Shaping a Minibinder Against a MarR Regulator

A threonine lay at the heart of this site, meeting both nonpolar and hydrogen-bonding groups of the binder. It belonged to the target, a MarR family transcriptional regulator from Tetrasphaera. Every structure and binding outcome here was computed, not measured.

Target sequence: MQRLADDLVDALLAASRALVGVSSASLAEVADSLTLTQFRTLVLLAEDPDCTLGHLAKRLGVNASTAQRQVDRLVSLRLVHRREAADDRRQVSLRLTAPAERLVERVLTSRRTAIATIVGRMPTAHQQLLIEALSDFATAAGEHRQVAAAAPGW

Starting 68-residue minibinder: MPSSDAEEIREFLNRAFEIMVDIEEMEENGSASEEEIERLLSSLGGISLEELKIILYLYSFDSAFSSQ

Predicted starting complex, target first:
Amino acid sequence: MQRLADDLVDALLAASRALVGVSSASLAEVADSLTLTQFRTLVLLAEDPDCTLGHLAKRLGVNASTAQRQVDRLVSLRLVHRREAADDRRQVSLRLTAPAERLVERVLTSRRTAIATIVGRMPTAHQQLLIEALSDFATAAGEHRQVAAAAPGW
Amino acid sequence: MPSSDAEEIREFLNRAFEIMVDIEEMEENGSASEEEIERLLSSLGGISLEELKIILYLYSFDSAFSSQ
């Protein structure tokens, strides 16, 4: 019992290190164009087009001045457009440019491809078992996160 | 008054992200000093810059954290 549980934890930690490595390598492909926090900002804007600066600050968990500096930099890089909201000119909405969408897609696709390559090296018989086991693990982890009232996406 | 563990983790991640923005800006501007970066990291409980990046690599790809 305890030895099996220790073996499972060790296996998960090894898998997590592999996933961190894949994530780091995929982001490194655009590192001359983006920092880590800039990439995160673009991911959030891709998920919520026409997001306001105030909403973005809340999603990033940063104060308004930090969000503004991030957005100013991304606008100067031509990765984000600002525009006034149609029915409230005091609100500025934010949208990715087409180049920014392509950068996000490239990094996410590179990461997904690297993970698929790793999975493809596994014995075929084990791949379906892993899908089921990881799905169960993610559900168990998500149930704990869903108890947190401010995290509706977990 | 204790807060939930999930709320404490979210507050830590928010502060960590903000500090990483500050570090990246300092590095881009050429104004980074080892002393100032260490001061910022100590405000997170003394984690290393490498540990901060590891945490945020996972955070940056995971939309589940974005809904906090």
């Amino acid at each position: 019992m305890q030895r099996l549980a220790d073996d499972l934890v060790d296996a998960l930690l090894a898998a997590s290190r592999a996933l961190v490595g894949v994530s780091s390598a995929s982001l490194a492909e655009v590192a001359d164009s983006l920092t880590l926090t800039q990439f995160r900002t673009l991911v959030l804007l891709a998920e919520d087009p026409d997001c306001t600066l105030g909403h973005l600050a809340k999603r990033l968990g940063v104060n308004a001045s930090t969000a503004q500096r991030q957005v100013d930099r991304l606008v100067s890089l031509r990765l984000v457009h600002r525009r006034e909201a149609a029915d409230d000119r005091r609100q500025v909405s934010l949208r990715l440019t087409a180049p920014a969408e392509r950068l996000v897609e490239r990094v996410l696709t590179s990461r997904r491809t690297a993970i698929a390559t790793i999975v493809g090296r596994m014995p075929t018989a084990h791949q379906q078992l892993l899908i089921e086991a990881l799905s169960d693990f993610a559900t168990a982890a998500g149930e704990h996160r869903q108890v947190a009232a401010a995290a509706p996406g977990w | 008054m204790p807060s939930s563990d999930a709320e404490e983790i979210r507050e830590f991640l928010n502060r960590a992200f903000e500090i990483m923005v500050d570090i990246e800006e300092m590095e881009e501007n050429g104004s980074a000093s080892e002393e100032e970066i260490e001061r910022l990291l100590s405000s997170l409980g003394g984690i290393s810059l490498e540990e901060l990046k590891i945490i945020l690599y996972l955070y940056s790809f995971d939309s589940a954290f974005s809904s906090q």

That threonine was target T37. The binder's first helix covered it with F17, M20, V21 and E24, while its third helix lay against a largely nonpolar patch around target L27, L36 and F39.

Under the F17Y and E24R mutant, predicted interaction with the target was strongly disfavoured. Binder F17 had rested against target T37, R40, L60 and V62, and binder E24 had hydrogen-bonded to target T35, T37 and the L36 and T37 backbone. No reliable pose remained. Arginine cannot accept hydrogen bonds as glutamate does, a plausible cause, though tyrosine's hydroxyl may have contributed.

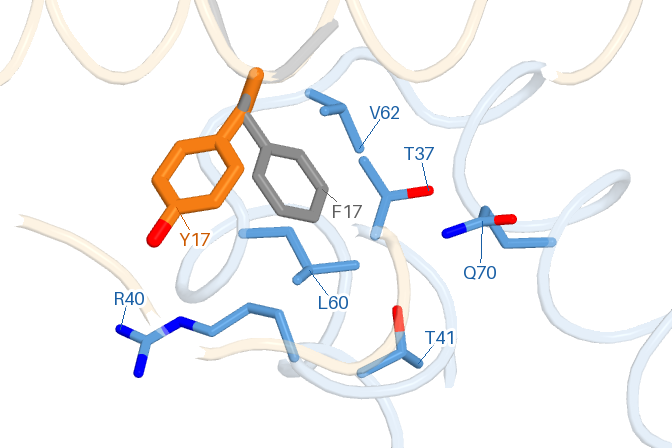
F17Y overlaid on the earlier pose near target T37, L60 and V62, with the old side chain gray, the new orange and target residues blue. These views use one predicted model apiece and draw its polar contacts as dashes; only those that persist from model to model count as bonds in the text.

The predicted consequence of Y59I and S63A was strengthened binding. Binder I59 kept the backbone hydrogen bond to target R40 but packed against target W154 instead, while binder A63 settled against target E47, which serine had only grazed. Either replacement could have improved the fit. This mutant became the baseline, the design on which further replacements were made.

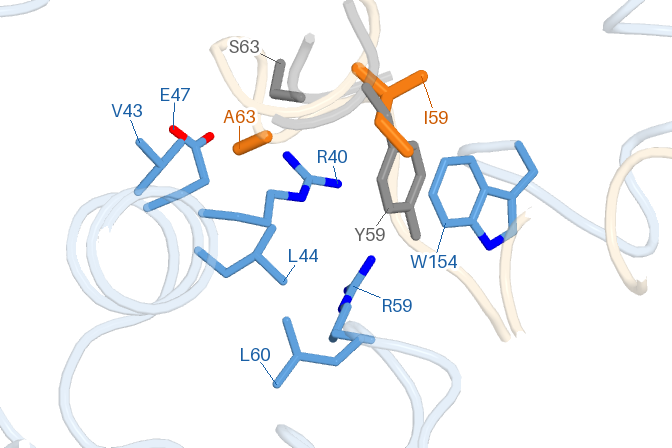
Y59I and S63A beside target R40, E47 and W154.

The modelled verdict on E25R and F61W was much worse binding. Binder E25 had formed a salt bridge with target R69; arginine put two positive charges together. Tryptophan at binder position 61 reached target S26 but left L108, and the pose shifted. Repulsion and extra bulk were both plausible causes.

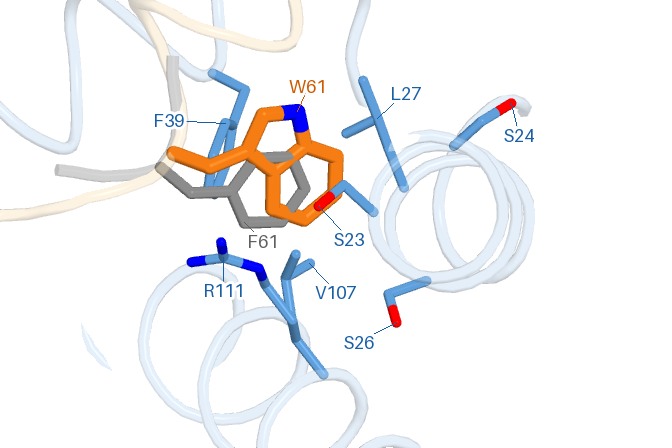
F61W among target S23, S26, F39, V107 and R111.

For E18Y, E24Y and S66I, the model expected binding to fall sharply. Binder E18 had hydrogen-bonded to target N63 and T66, binder E24 around target T37, and binder S66 to target R59. With all these polar groups replaced, the binder could not be placed with confidence.

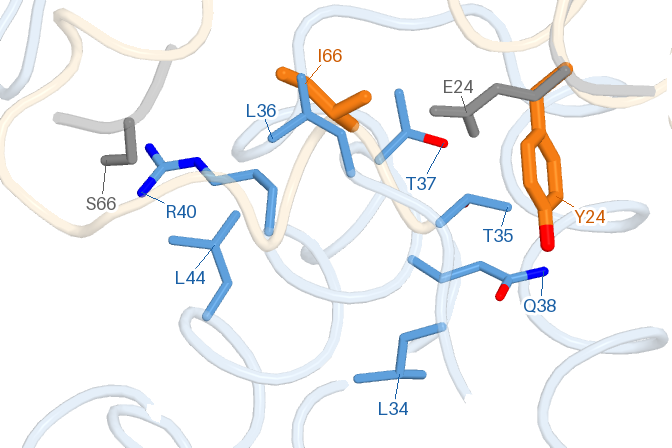
E24Y and S66I overlaid on the earlier pose, with target T35, T37 and R40.

With F17M, I59E and S67D, interaction was predicted to be disfavoured. Methionine kept phenylalanine's partners, but binder E59 lost the bond to target R40 and contact with W154, and binder D67 let go of target R59 and W154. The pose moved, and the lost contacts pointed to the new acids more than the methionine.

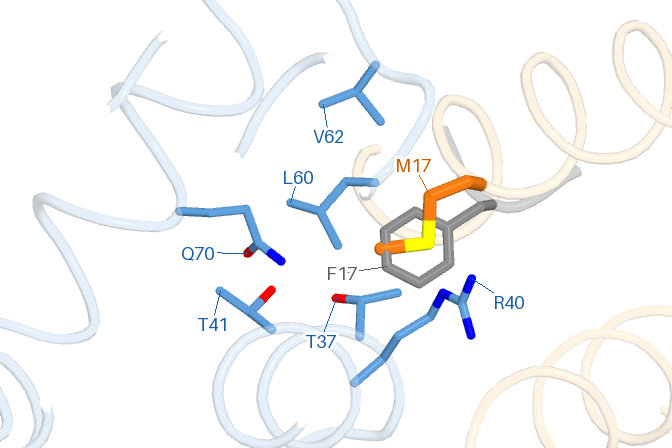
F17M against target T37, R40, L60 and V62.

The computed consequence of N14D, F17M and S60I was stronger binding. Binder S60 had touched only target R40; isoleucine also reached target L27, L36 and F39, and its backbone bonded to R40. Binder D14 stayed on target G61 without the former bond to W154, and binder M17 gave up target R40. Filling the nonpolar patch seemed the likeliest benefit, although no mutant isolated it. All three replacements entered the baseline.

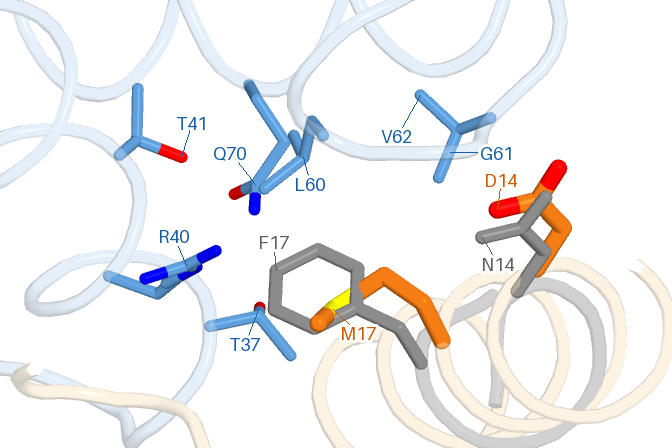
F17M and N14D near target T37, L60, G61 and V62.

The predicted verdict on L13F, Y57D and F61T was greatly worsened binding. Binder Y57 had covered target V20, S24, L27 and L36, whereas aspartate met only S23. Binder T61 scarcely reached the pocket by target F39, V107 and L108 that phenylalanine had filled, and binder F13 lost target W154. The pose shifted, probably because so much nonpolar contact had gone.

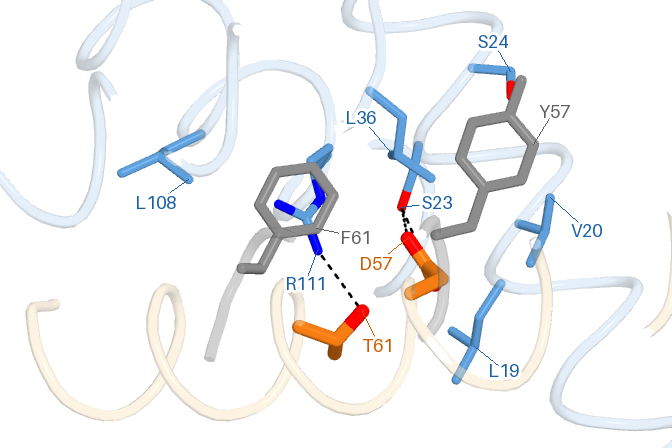
F61T and Y57D with target V20, S23, L36, L108 and R111.

For E18W and S67T, binding was expected to fall. Binder W18 still hydrogen-bonded to target T66 but no longer to N63, and binder T67 left target E47. The salt bridge from binder D22 to target R69 also disappeared. Tryptophan apparently could not stand in for a compact hydrogen-bond acceptor.

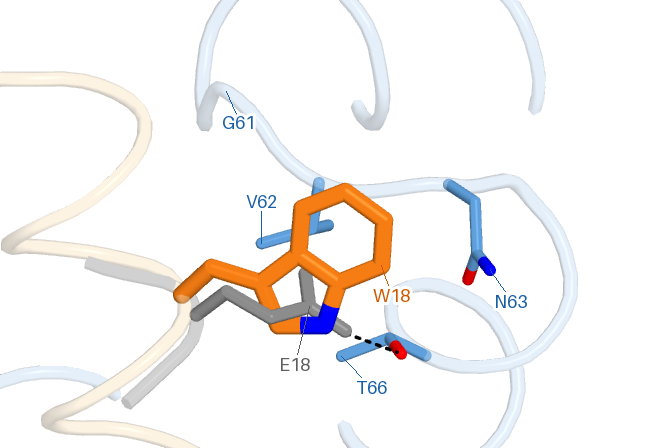
E18W beside target V62, N63 and T66.

Under S66F and S67E, modelled interaction was essentially unaffected. Binder F66 found no stable partner, while binder E67 traded target E47 for a salt bridge with target R59. Packing on target W154 was lost elsewhere, perhaps cancelling the gain, and the baseline stood.

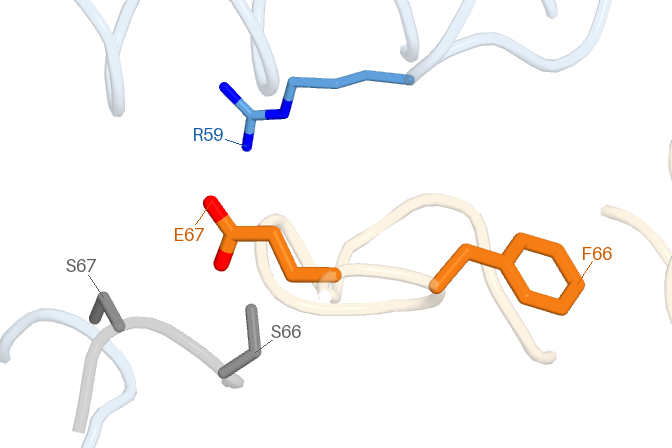
S67E and S66F with target R59, the old binder overlaid on the new pose.

The predicted consequence of I60F and D62V was weakened binding. Binder F60 kept target L36 and R40 but lost L27 and F39, and the pose shifted. Binder D62 had hardly engaged the target and valine made no lasting contact, suggesting that the rigid ring fitted the patch less well than branched isoleucine.

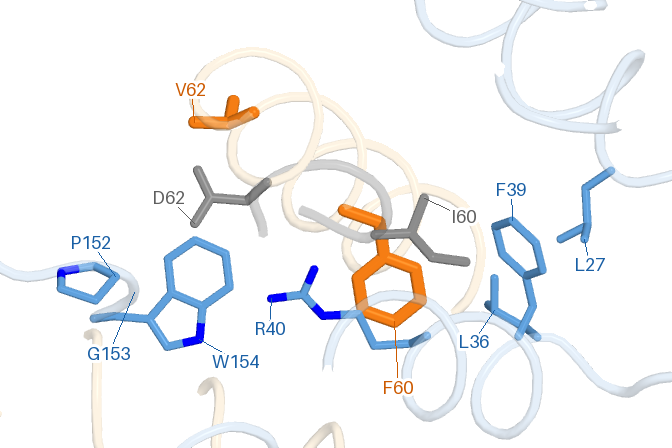
I60F and D62V with target L27, L36, F39, R40 and W154.

The computed verdict on R10K and E18Q was roughly steady binding. Binder K10 lost arginine's contact with target W154. Binder Q18 retained hydrogen bonds to target T66 and the N63 backbone, so shape and hydrogen bonding seemed to matter more there than charge. Neither replacement was kept.

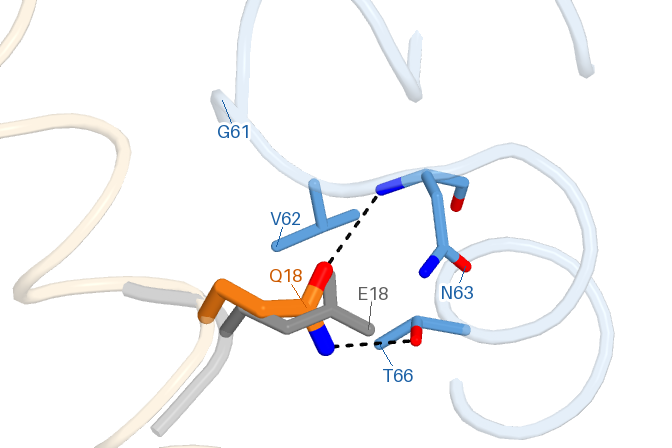
E18Q beside target V62, N63 and T66.

For D14S, E24R and A64G, the model expected a steep fall in binding. Binder D14 had touched target G61, and binder A64 target L108, but no dependable pose survived. Suspicion again fell on losing glutamate's bonds around target T37, though the other replacements could not be cleared.

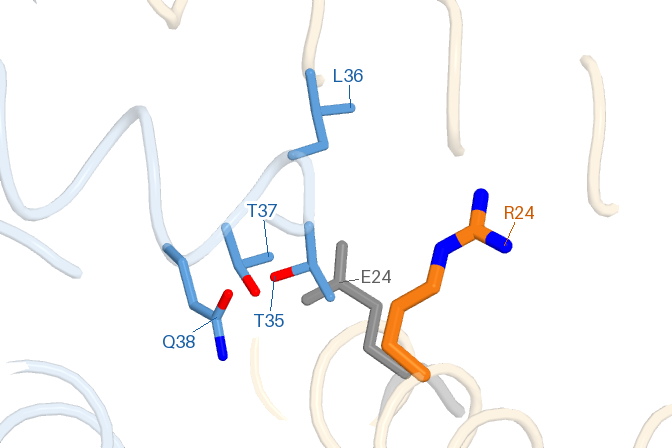
E24R near target T35, L36, T37 and Q38.

With E18F, E24Y and D62I, predicted interaction was heavily disfavoured. Rings replaced the carboxylates that had bonded around target N63 and T37, and the model again found no trustworthy placement. Binder D62 had been peripheral, so its loss probably mattered less.

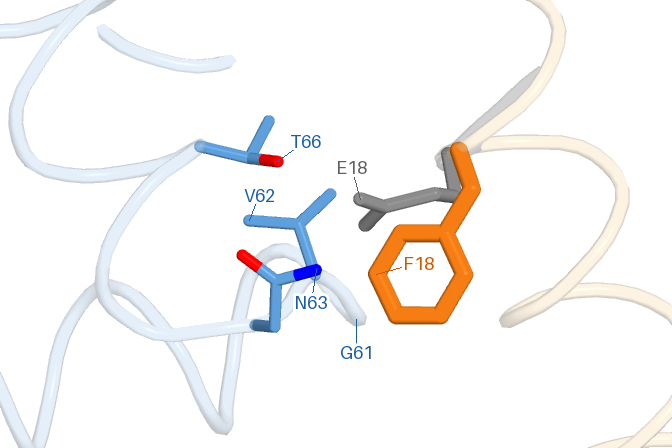
E18F overlaid on the earlier pose by target V62, N63 and T66.

The modelled consequence of R10K and Y57R was largely preserved binding. Binder K10 had no stable contact, while binder R57 kept target L27 and L36 but released V20 and S24. Arginine's long carbon stem may have substituted for part of the ring. The baseline was unchanged.

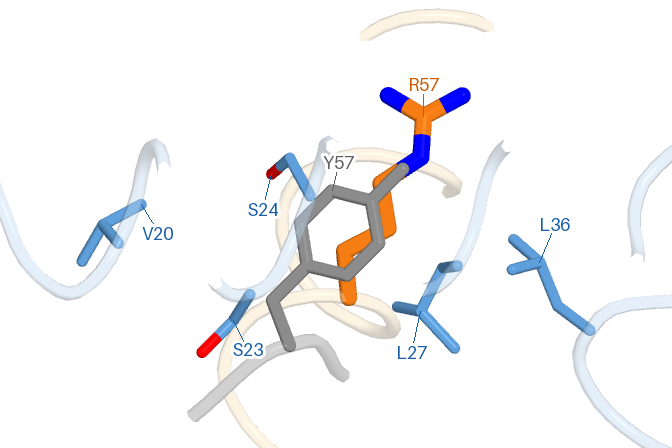
Y57R among target V20, S24, L27 and L36.

The predicted verdict on V21I, D62N and S67D was worsened binding. Binder I21 met target T37, T66 and Q70 just as valine had, binder N62 had no steady partner, and binder D67 lost target E47. Binder E28 also parted from target T35 and Q38. The contacts did not single out a cause.

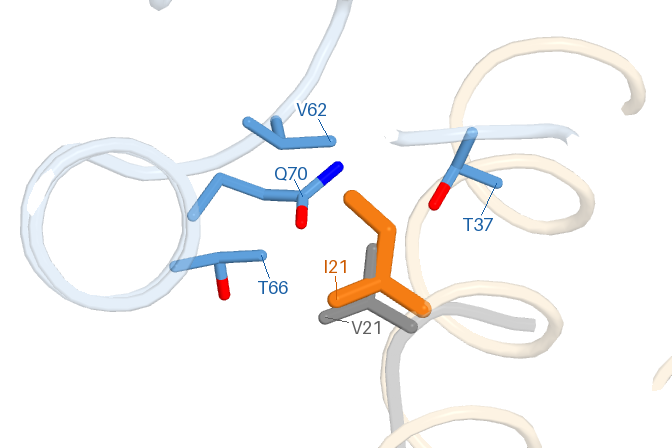
V21I against target T37, T66 and Q70.

For L56M, Y57V and A64S, the model expected binding to rise. Binder M56 stayed on target L36, the smaller binder V57 sat against target S23 and L27, and binder S64 exchanged target L108 for a backbone hydrogen bond to target E47. Binder I59 moved from target W154 onto R40, while binder F61 lost target F39. The new bond or the repacking may have helped, and all three replacements were kept.

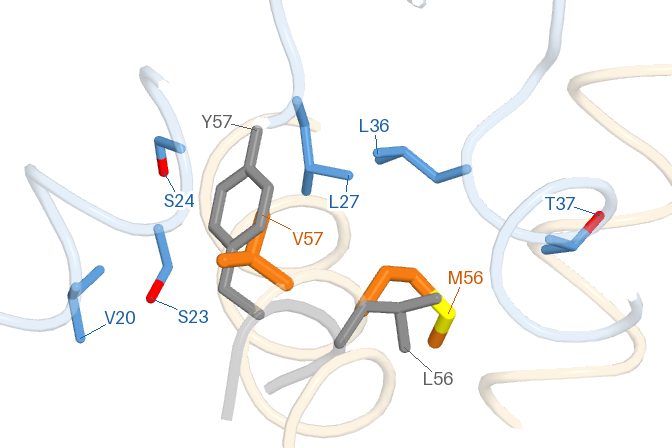
Y57V and L56M beside target S23, L27 and L36.

That mutant was the best overall, with far better predicted binding than the start and a confidently modelled interface. It carried N14D, F17M, L56M, Y57V, Y59I, S60I, S63A and A64S.

Final sequence: MPSSDAEEIREFLDRAMEIMVDIEEMEENGSASEEEIERLLSSLGGISLEELKIIMVLIIFDASFSSQ

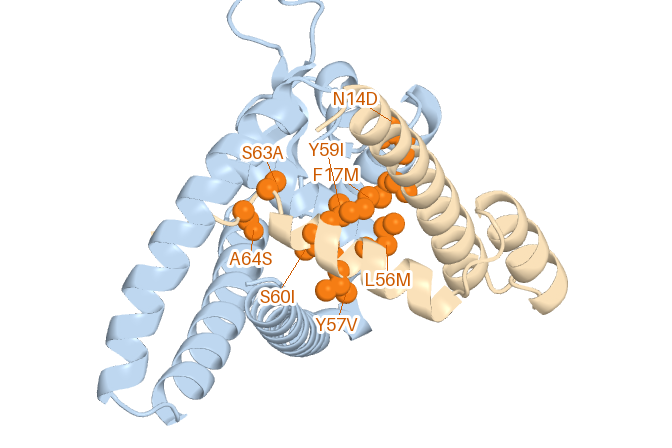
The final complex, with the target pale blue, the binder pale orange and side chains differing from the start as orange spheres.

On the binder's first helix, the predictions favoured glutamate at 24 for the hydrogen bonds around target T37, glutamate or glutamine at 18 for target N63 and T66, and nonpolar M17 and V21 over target T37. Acids at binder 22, 25 and 28 complemented target R69 and R73. On the third helix, they favoured isoleucine at 59 by target R40, isoleucine at 60 against target L27, L36 and F39, and phenylalanine at 61 by target V107 and L108. Binder position 57 tolerated varied side chains that still reached target L27.

The choices to avoid, each seen only alongside other replacements, were arginine or tyrosine at binder 24, aromatics at 18 or 60, positive charge at 25, aspartate at 57 or 67, glutamate at 59, and tryptophan or threonine at 61.